# Substitutions in a minibinder against an NlpC/P60 domain

The target was an NlpC/P60 domain-containing protein from Micrococcaceae. The site combined a helix near its N-terminus, the following loop, and nearby strands.

Target sequence: MLAAAYGQLGMTQDCTVLVERALGAAGKPVGDLGPRQFLNHGTVVGDPQPGDMVVQSGHVGIYAGNGQVISSGMNGANQTVVHPLSWLTATGGVTFVRA

Starting 80-residue binder: SLSEEEKKERMEKVFKEASKELRSRLQSYLDQGLSDEEFAKKMNEAAAKYGKLVRKYKSEEAAEKFGKIYAEYAEKKAAQ

Predicted structure:
């Protein structure tokens, strides 16, 4: 999960594409999913670890550890970037899911 | 015109040099003692630059190689 997410840094893509590609690289291929559907592709956890999915109703990313997340769709160019978890928690609740 | 083997050799040379430059760049950021947020911003800038190279050559191998470098330096930063 995590290494695959870092391999996508700088790519232009939707937030779900990032996580779908990371799941595929981890041997868990999925179809075209909306963000909330990722809740069904692992176990909900209370304490996130690097590589866990960070799920919101309208967004999904990959936890990078140390309060940071790898996401696509966070800027106008949809570039895959590392950003603070607080960018997501400021917009609403997050759920951590371990694939 | 170039053969497929010559095109591959040129691409591998380009990515080998780019990996060396990327490592040097990320090491420089570590040495500056940046905050976690500032380091992430610098890594994002590097990724934008080197992501263009990956897209130009459509090389999944290069993307994976750069990804390992990013992950390595993120771990080093977290250990500071």
């Amino acid at each position: 999960m995590l290494a695959a997410a870092y391999g996508q840094l700088g790519m232009t893509q939707d937030c779900t594409v990032l996580v779908e590609r990371a799941l595929g690289a981890a041997g868990k291929p999925v179809g075209d999913l909306g963000p909330r559907q990722f809740l069904n592709h692992g176990t909900v956890v209370g304490d996130p670890q690097p590589g866990d999915m960070v799920v919101q109703s309208g967004h999904v990313g990959i936890y990078a550890g140390n309060g940071q997340v790898i996401s696509s769709g966070m800027n106008g160019a949809n570039q895959t970037v590392v950003h603070p978890l607080s960018w997501l928690t400021a917009t609403g609740g997050v759920t951590f899911v371990r694939a | 015109s170039l053969s497929e083997e010559e095109k591959k050799e040129r691409m591998e040379k380009v990515f080998k040099e780019a990996s060396k430059e990327l490592r040097s760049r990320l090491q420089s950021y570590l040495d500056q003692g940046l905050s976690d947020e500032e380091f992430a911003k610098k890594m994002n800038e590097a990724a934008a630059k080197y992501g263009k190279l990956v897209r130009k050559y459509k090389s999944e191998e290069a993307a994976e190689k750069f990804g390992k470098i990013y992950a390595e330096y993120a771990e080093k930063k977290a250990a500071q």

The binder's second helix lay across target Leu9, Val81 and Val82, and its third rested on target Tyr6. All structures and outcomes described here were computed, not measured. Each round modified the current lead, the best design up to that point.

## Round 1: Gly67 to His

Binder Gly67, in helix 3, grazed target Tyr6 and Gly7. With histidine there, predicted binding came out far weaker than for the current lead. No reliable pose emerged, probably because the ring had no room.

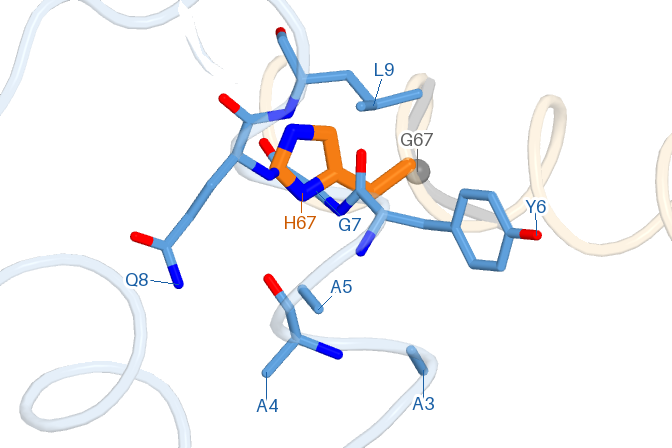
Gly67 to His near target Tyr6 and Gly7, with the old residue gray, the new one orange and the target blue. Only one of the repeated predictions is pictured each time, with dashes for its possible hydrogen bonds; only those that persist from model to model count as bonds in the text.

## Round 2: Gly67 to Ala

The same glycine became alanine. Modelled recognition of the target was far poorer, again without a dependable pose. Even a methyl group seemed too much where the two backbones approached.

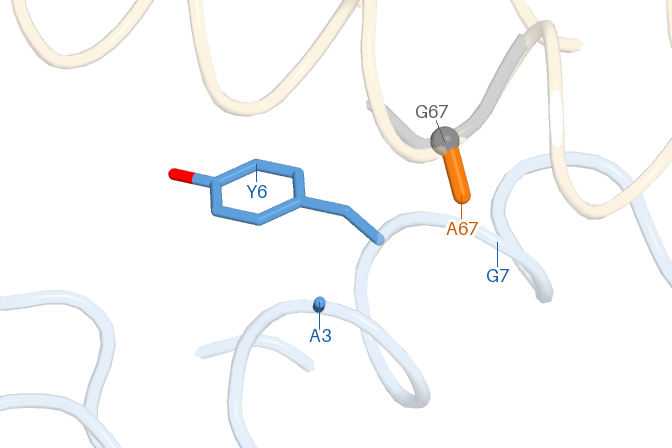
Gly67 to Ala beside target Ala3, Tyr6 and Gly7.

## Round 3: Met11 to Glu

Binder Met11, in helix 1, had no lasting target contact. Glutamate left the predicted complex essentially unchanged. It made no steady contact either, and the lead kept methionine.

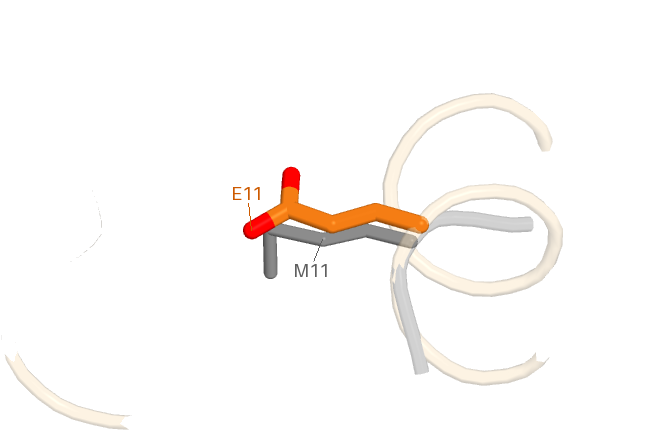
Met11 to Glu, with no target residue close enough to draw.

## Round 4: Asp36 to Leu, Glu37 to Lys, Ala48 to Ser

In binder helix 2, Asp36 hydrogen-bonded to target Asn66 and, through backbone, to Gln68. Glu37 brushed target Gln68 and Pro84, and Ala48 brushed Gly10 and Gln79. Together the substitutions strengthened predicted binding and were carried forward.

Leu36 now packed against target Asn66 and Lys37 against Pro84, while Ser48 remained peripheral. Nonpolar packing may have suited this edge better than two acidic groups, although the individual effects were not separated.

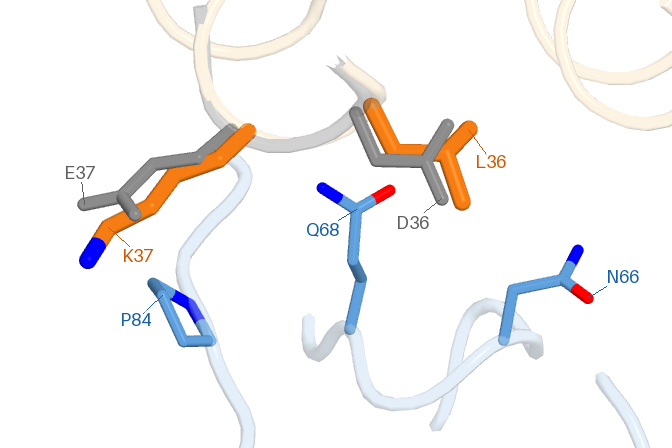
Asp36 to Leu and Glu37 to Lys with target Asn66, Gln68 and Pro84.

## Round 5: Tyr70 to His

Binder Tyr70, in helix 3, packed against target Tyr6 and Leu9. With histidine, computed binding came out far weaker, and the pose became uncertain. The smaller, more polar ring probably covered this hydrophobic patch poorly.

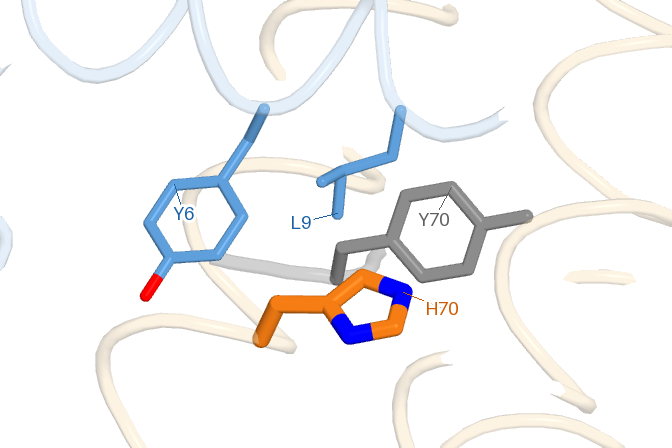
Tyr70 to His beside target Tyr6 and Leu9.

## Round 6: Ser19 to Phe, Leu36 to Asp, Tyr70 to Phe

Binder Ser19, in helix 1, had no steady target contact; Leu36 lay against target Asn66, and Tyr70 against Tyr6 and Leu9. Predicted recognition was much poorer in this variant, which had no convincing pose. Asp36 had been tolerated in the starting design, so suspicion fell more on the phenylalanines.

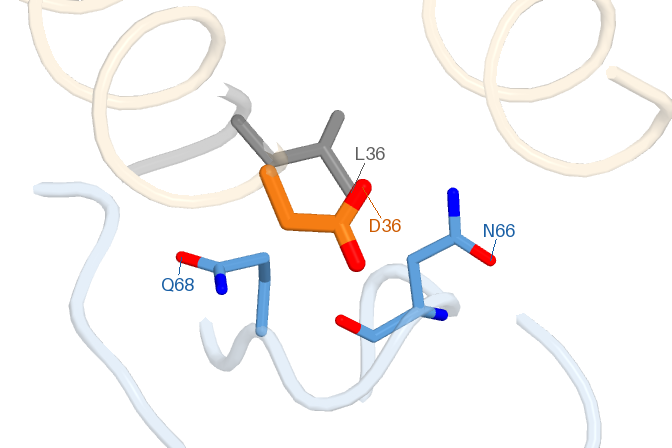
Leu36 to Asp near target Asn66 and Gln68.

## Round 7: Asn44 to Ser, Tyr70 to Phe

Binder Asn44, in helix 2, packed against target Val81 and hydrogen-bonded to the Val82 backbone, while Tyr70 covered Tyr6 and Leu9. The pair greatly destabilized the modelled complex, leaving no trustworthy pose. Serine may have been too short to reach the strand, but the missing tyrosine hydroxyl could also have mattered.

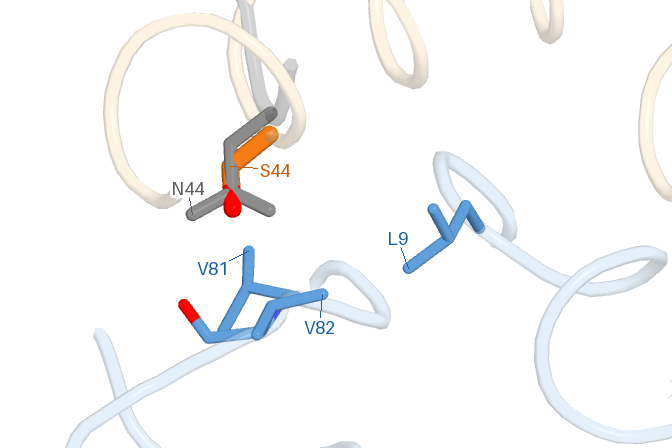
Asn44 to Ser with target Leu9, Val81 and Val82.

## Round 8: Leu36 to Asp, Gly67 to Ala, Tyr70 to Phe

Binder Leu36 contacted target Asn66, Gly67 skimmed Ala3, Tyr6 and Gly7, and Tyr70 met Tyr6 and Leu9. These substitutions sharply weakened predicted binding, and no clear pose remained. Ala67 alone had done as much earlier. Phe70 had now appeared in three poor variants, but never by itself.

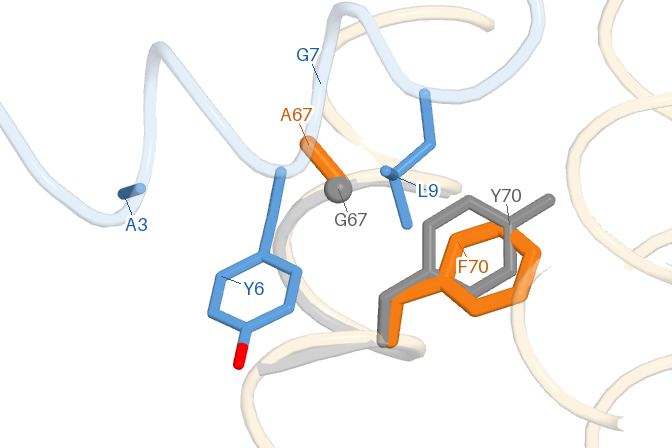
Tyr70 to Phe and Gly67 to Ala facing target Ala3, Tyr6, Gly7 and Leu9.

## Round 9: Ala71 to Leu

Binder Ala71, in helix 3, packed only against target Tyr6. With leucine, predicted binding came out stronger, and this became the current lead. Leu71 kept the Tyr6 contact and reached target Leu2 and Ala3, probably burying nonpolar surface that alanine had left exposed.

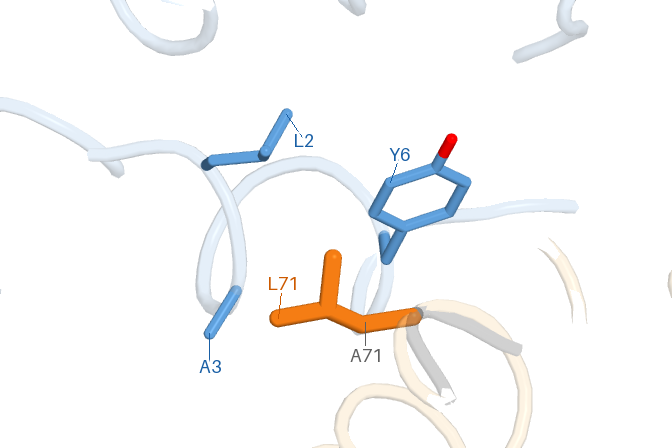
Ala71 to Leu with target Leu2, Ala3 and Tyr6.

## Round 10: Leu36 to Ile, Arg55 to Gly

Binder Leu36 rested on target Asn66. Arg55, in helix 2, had initially hydrogen-bonded to the target's Gly10 backbone but now only grazed Thr12. Modelled recognition was far poorer in the double variant.

The binder adopted a different pose, in which neither new residue held a target contact. Isoleucine's branching near the backbone may have spoiled the fit, or glycine may have loosened the helix.

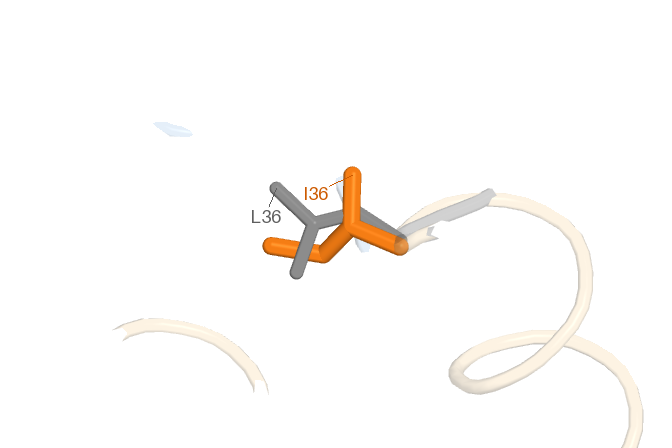
Leu36 to Ile, with no target residue within drawing distance.

## Round 11: Ser48 to Ala

In the current lead, binder Ser48 hydrogen-bonded to target Gln79. Restoring alanine left the computed complex about as stable. Ala48 only brushed target Gly10 and Gln79, suggesting that the hydrogen bond contributed little. The lead retained serine.

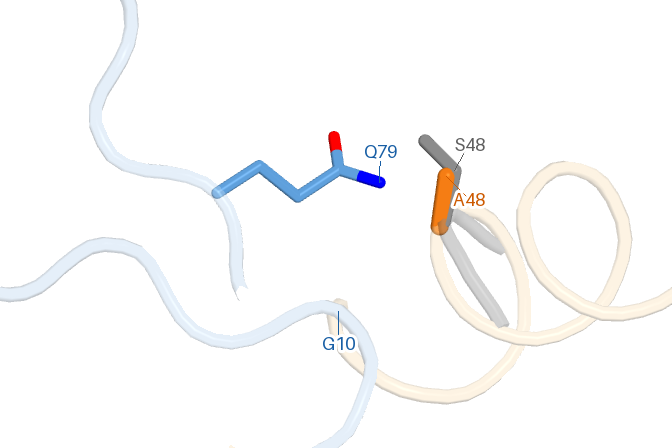
Ser48 to Ala near target Gly10 and Gln79.

## Round 12: Asn44 to Met, Ser48 to Asn, Gly67 to Ser

Binder Asn44 engaged target Val81 and Val82, Ser48 bonded to Gln79, and Gly67 lay close to Ala3, Tyr6 and Gly7. The combination greatly weakened predicted binding and gave no reliable pose. Methionine could not replace the asparagine's hydrogen bond, and Ser67 probably crowded the target helix; either might have sufficed.

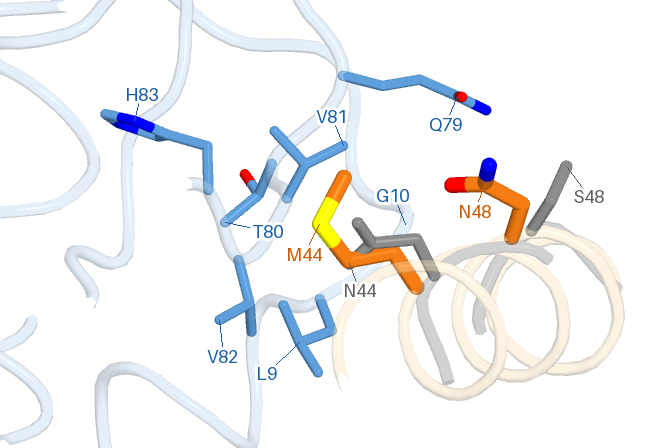
Asn44 to Met and Ser48 to Asn near target Gln79, Val81 and Val82.

## Round 13: Asn44 to Gly, Ala78 to Arg

Binder Asn44 held target Val81 and Val82, while Ala78, in helix 3, lightly touched Asn66. With both replaced, modelled binding came out far weaker, with no settled pose. Losing the asparagine side chain was a plausible cause, though crowding by arginine could not be excluded.

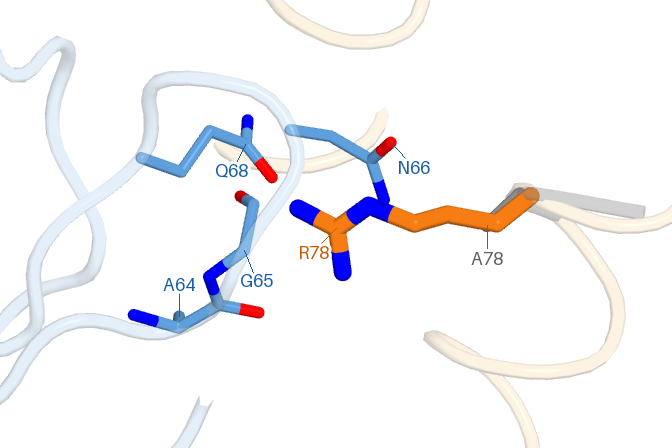
Ala78 to Arg near target Ala64, Gly65, Asn66 and Gln68.

## Round 14: Gly51 to Ser, Lys68 to Glu

Binder Gly51, in helix 2, skimmed target Leu9 and Gly10; Lys68, in helix 3, had no steady target contact. Predicted recognition was better in this variant, and both substitutions were kept.

Ser51 hydrogen-bonded to the target's Gly10 backbone and packed against Gly10 and Met11. Glu68 made no lasting contact, but binder Glu60 gained a salt bridge to target Arg21. Serine's fit against the loop offered the most direct explanation, although it was not tested alone.

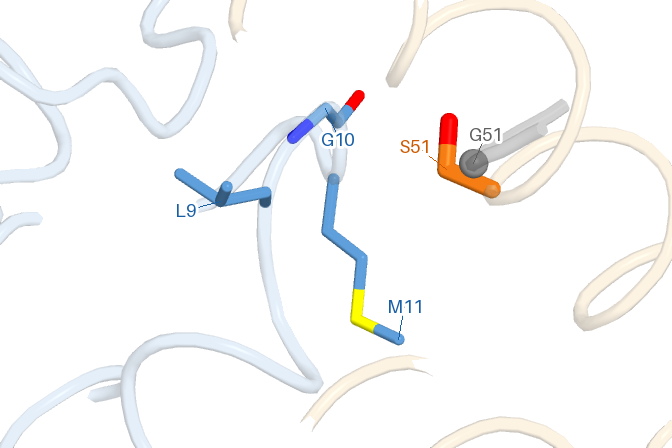
Gly51 to Ser with target Leu9, Gly10 and Met11.

## Round 15: Leu36 to Glu, Ser51 to Lys

Binder Leu36 now packed against target Asn66 and Gln68, and Ser51 against Gly10 and Met11. The substitutions markedly destabilized the predicted complex.

Glu36 had only a backbone hydrogen bond to target Gln68. Lys51 preserved the Gly10 packing and hydrogen bond but lost Met11. Reduced packing at both positions probably outweighed the polar contacts.

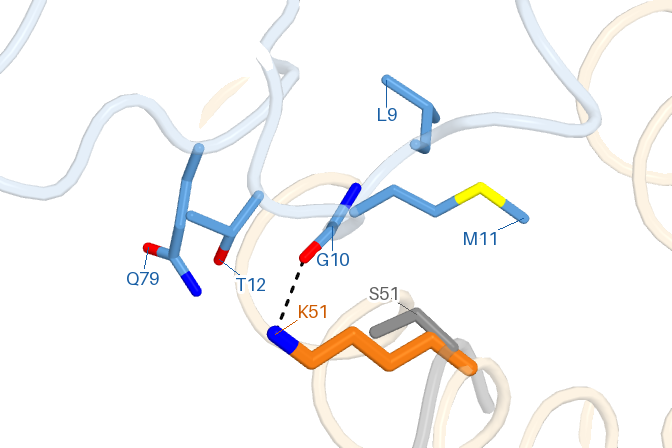
Ser51 to Lys near target Leu9, Gly10, Met11 and Thr12.

## Round 16: Ser51 to Phe

Binder Ser51 nestled against target Gly10 and Met11, bonding to the Gly10 backbone. Phenylalanine severely weakened predicted binding, and no credible pose was found. The ring lacked a hydroxyl and was probably too bulky for the space beside the loop.

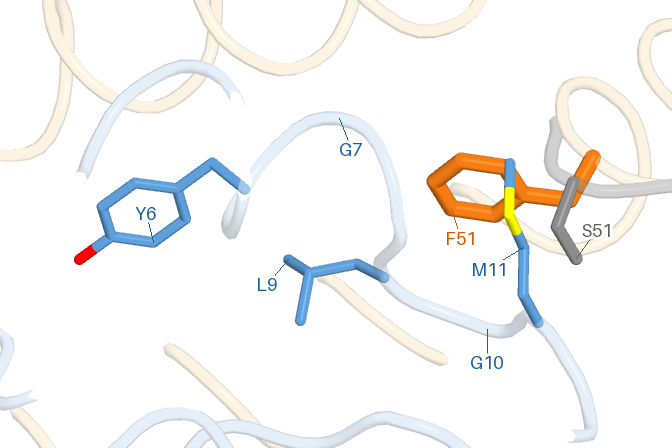
Ser51 to Phe near target Tyr6, Gly7, Leu9, Gly10 and Met11.

## The resulting design

The best design came from round 14 and carried Leu36, Lys37, Ser48, Ser51, Glu68 and Leu71. Its predicted binding was far better than at the start, and its interface was modelled with confidence.

Final sequence: SLSEEEKKERMEKVFKEASKELRSRLQSYLDQGLSLKEFAKKMNEAASKYSKLVRKYKSEEAAEKFGEIYLEYAEKKAAQ

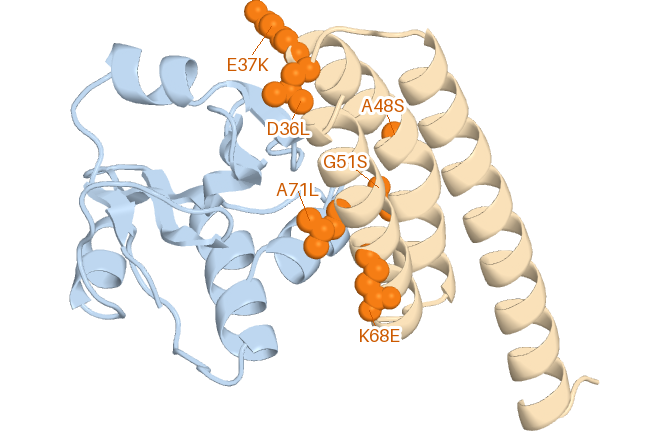
The final complex, with the target pale blue, the binder pale orange and the substituted side chains as orange spheres.

## What the target wants from a binder

The predictions favored hydrophobic cover for target Tyr6 and Leu9, supplied by binder Met43, Ala47, Tyr70, Leu71 and Ala74. Leucine at 71 extended that cover to target Leu2 and Ala3. Position 70 did best as tyrosine, with histidine disfavored and phenylalanine suspect. Position 67 needed glycine, since even alanine was not accommodated.

Along binder helix 2, the models favored leucine at 36 against target Asn66 and Gln68, and a small hydrogen-bonding serine at 51 against Gly10 and Met11. Bulky residues at 51 and acidic ones at 36 appeared best avoided. Asn44, bonded to the target's Val82 backbone, seemed worth preserving, although it was only ever replaced in combination.

Binder Ala40 on target Val82, Val54 on Met11 and Glu60 paired with Arg21 completed the modelled interface but were never varied. Binder positions 11 and 48 tolerated the single substitutions tried.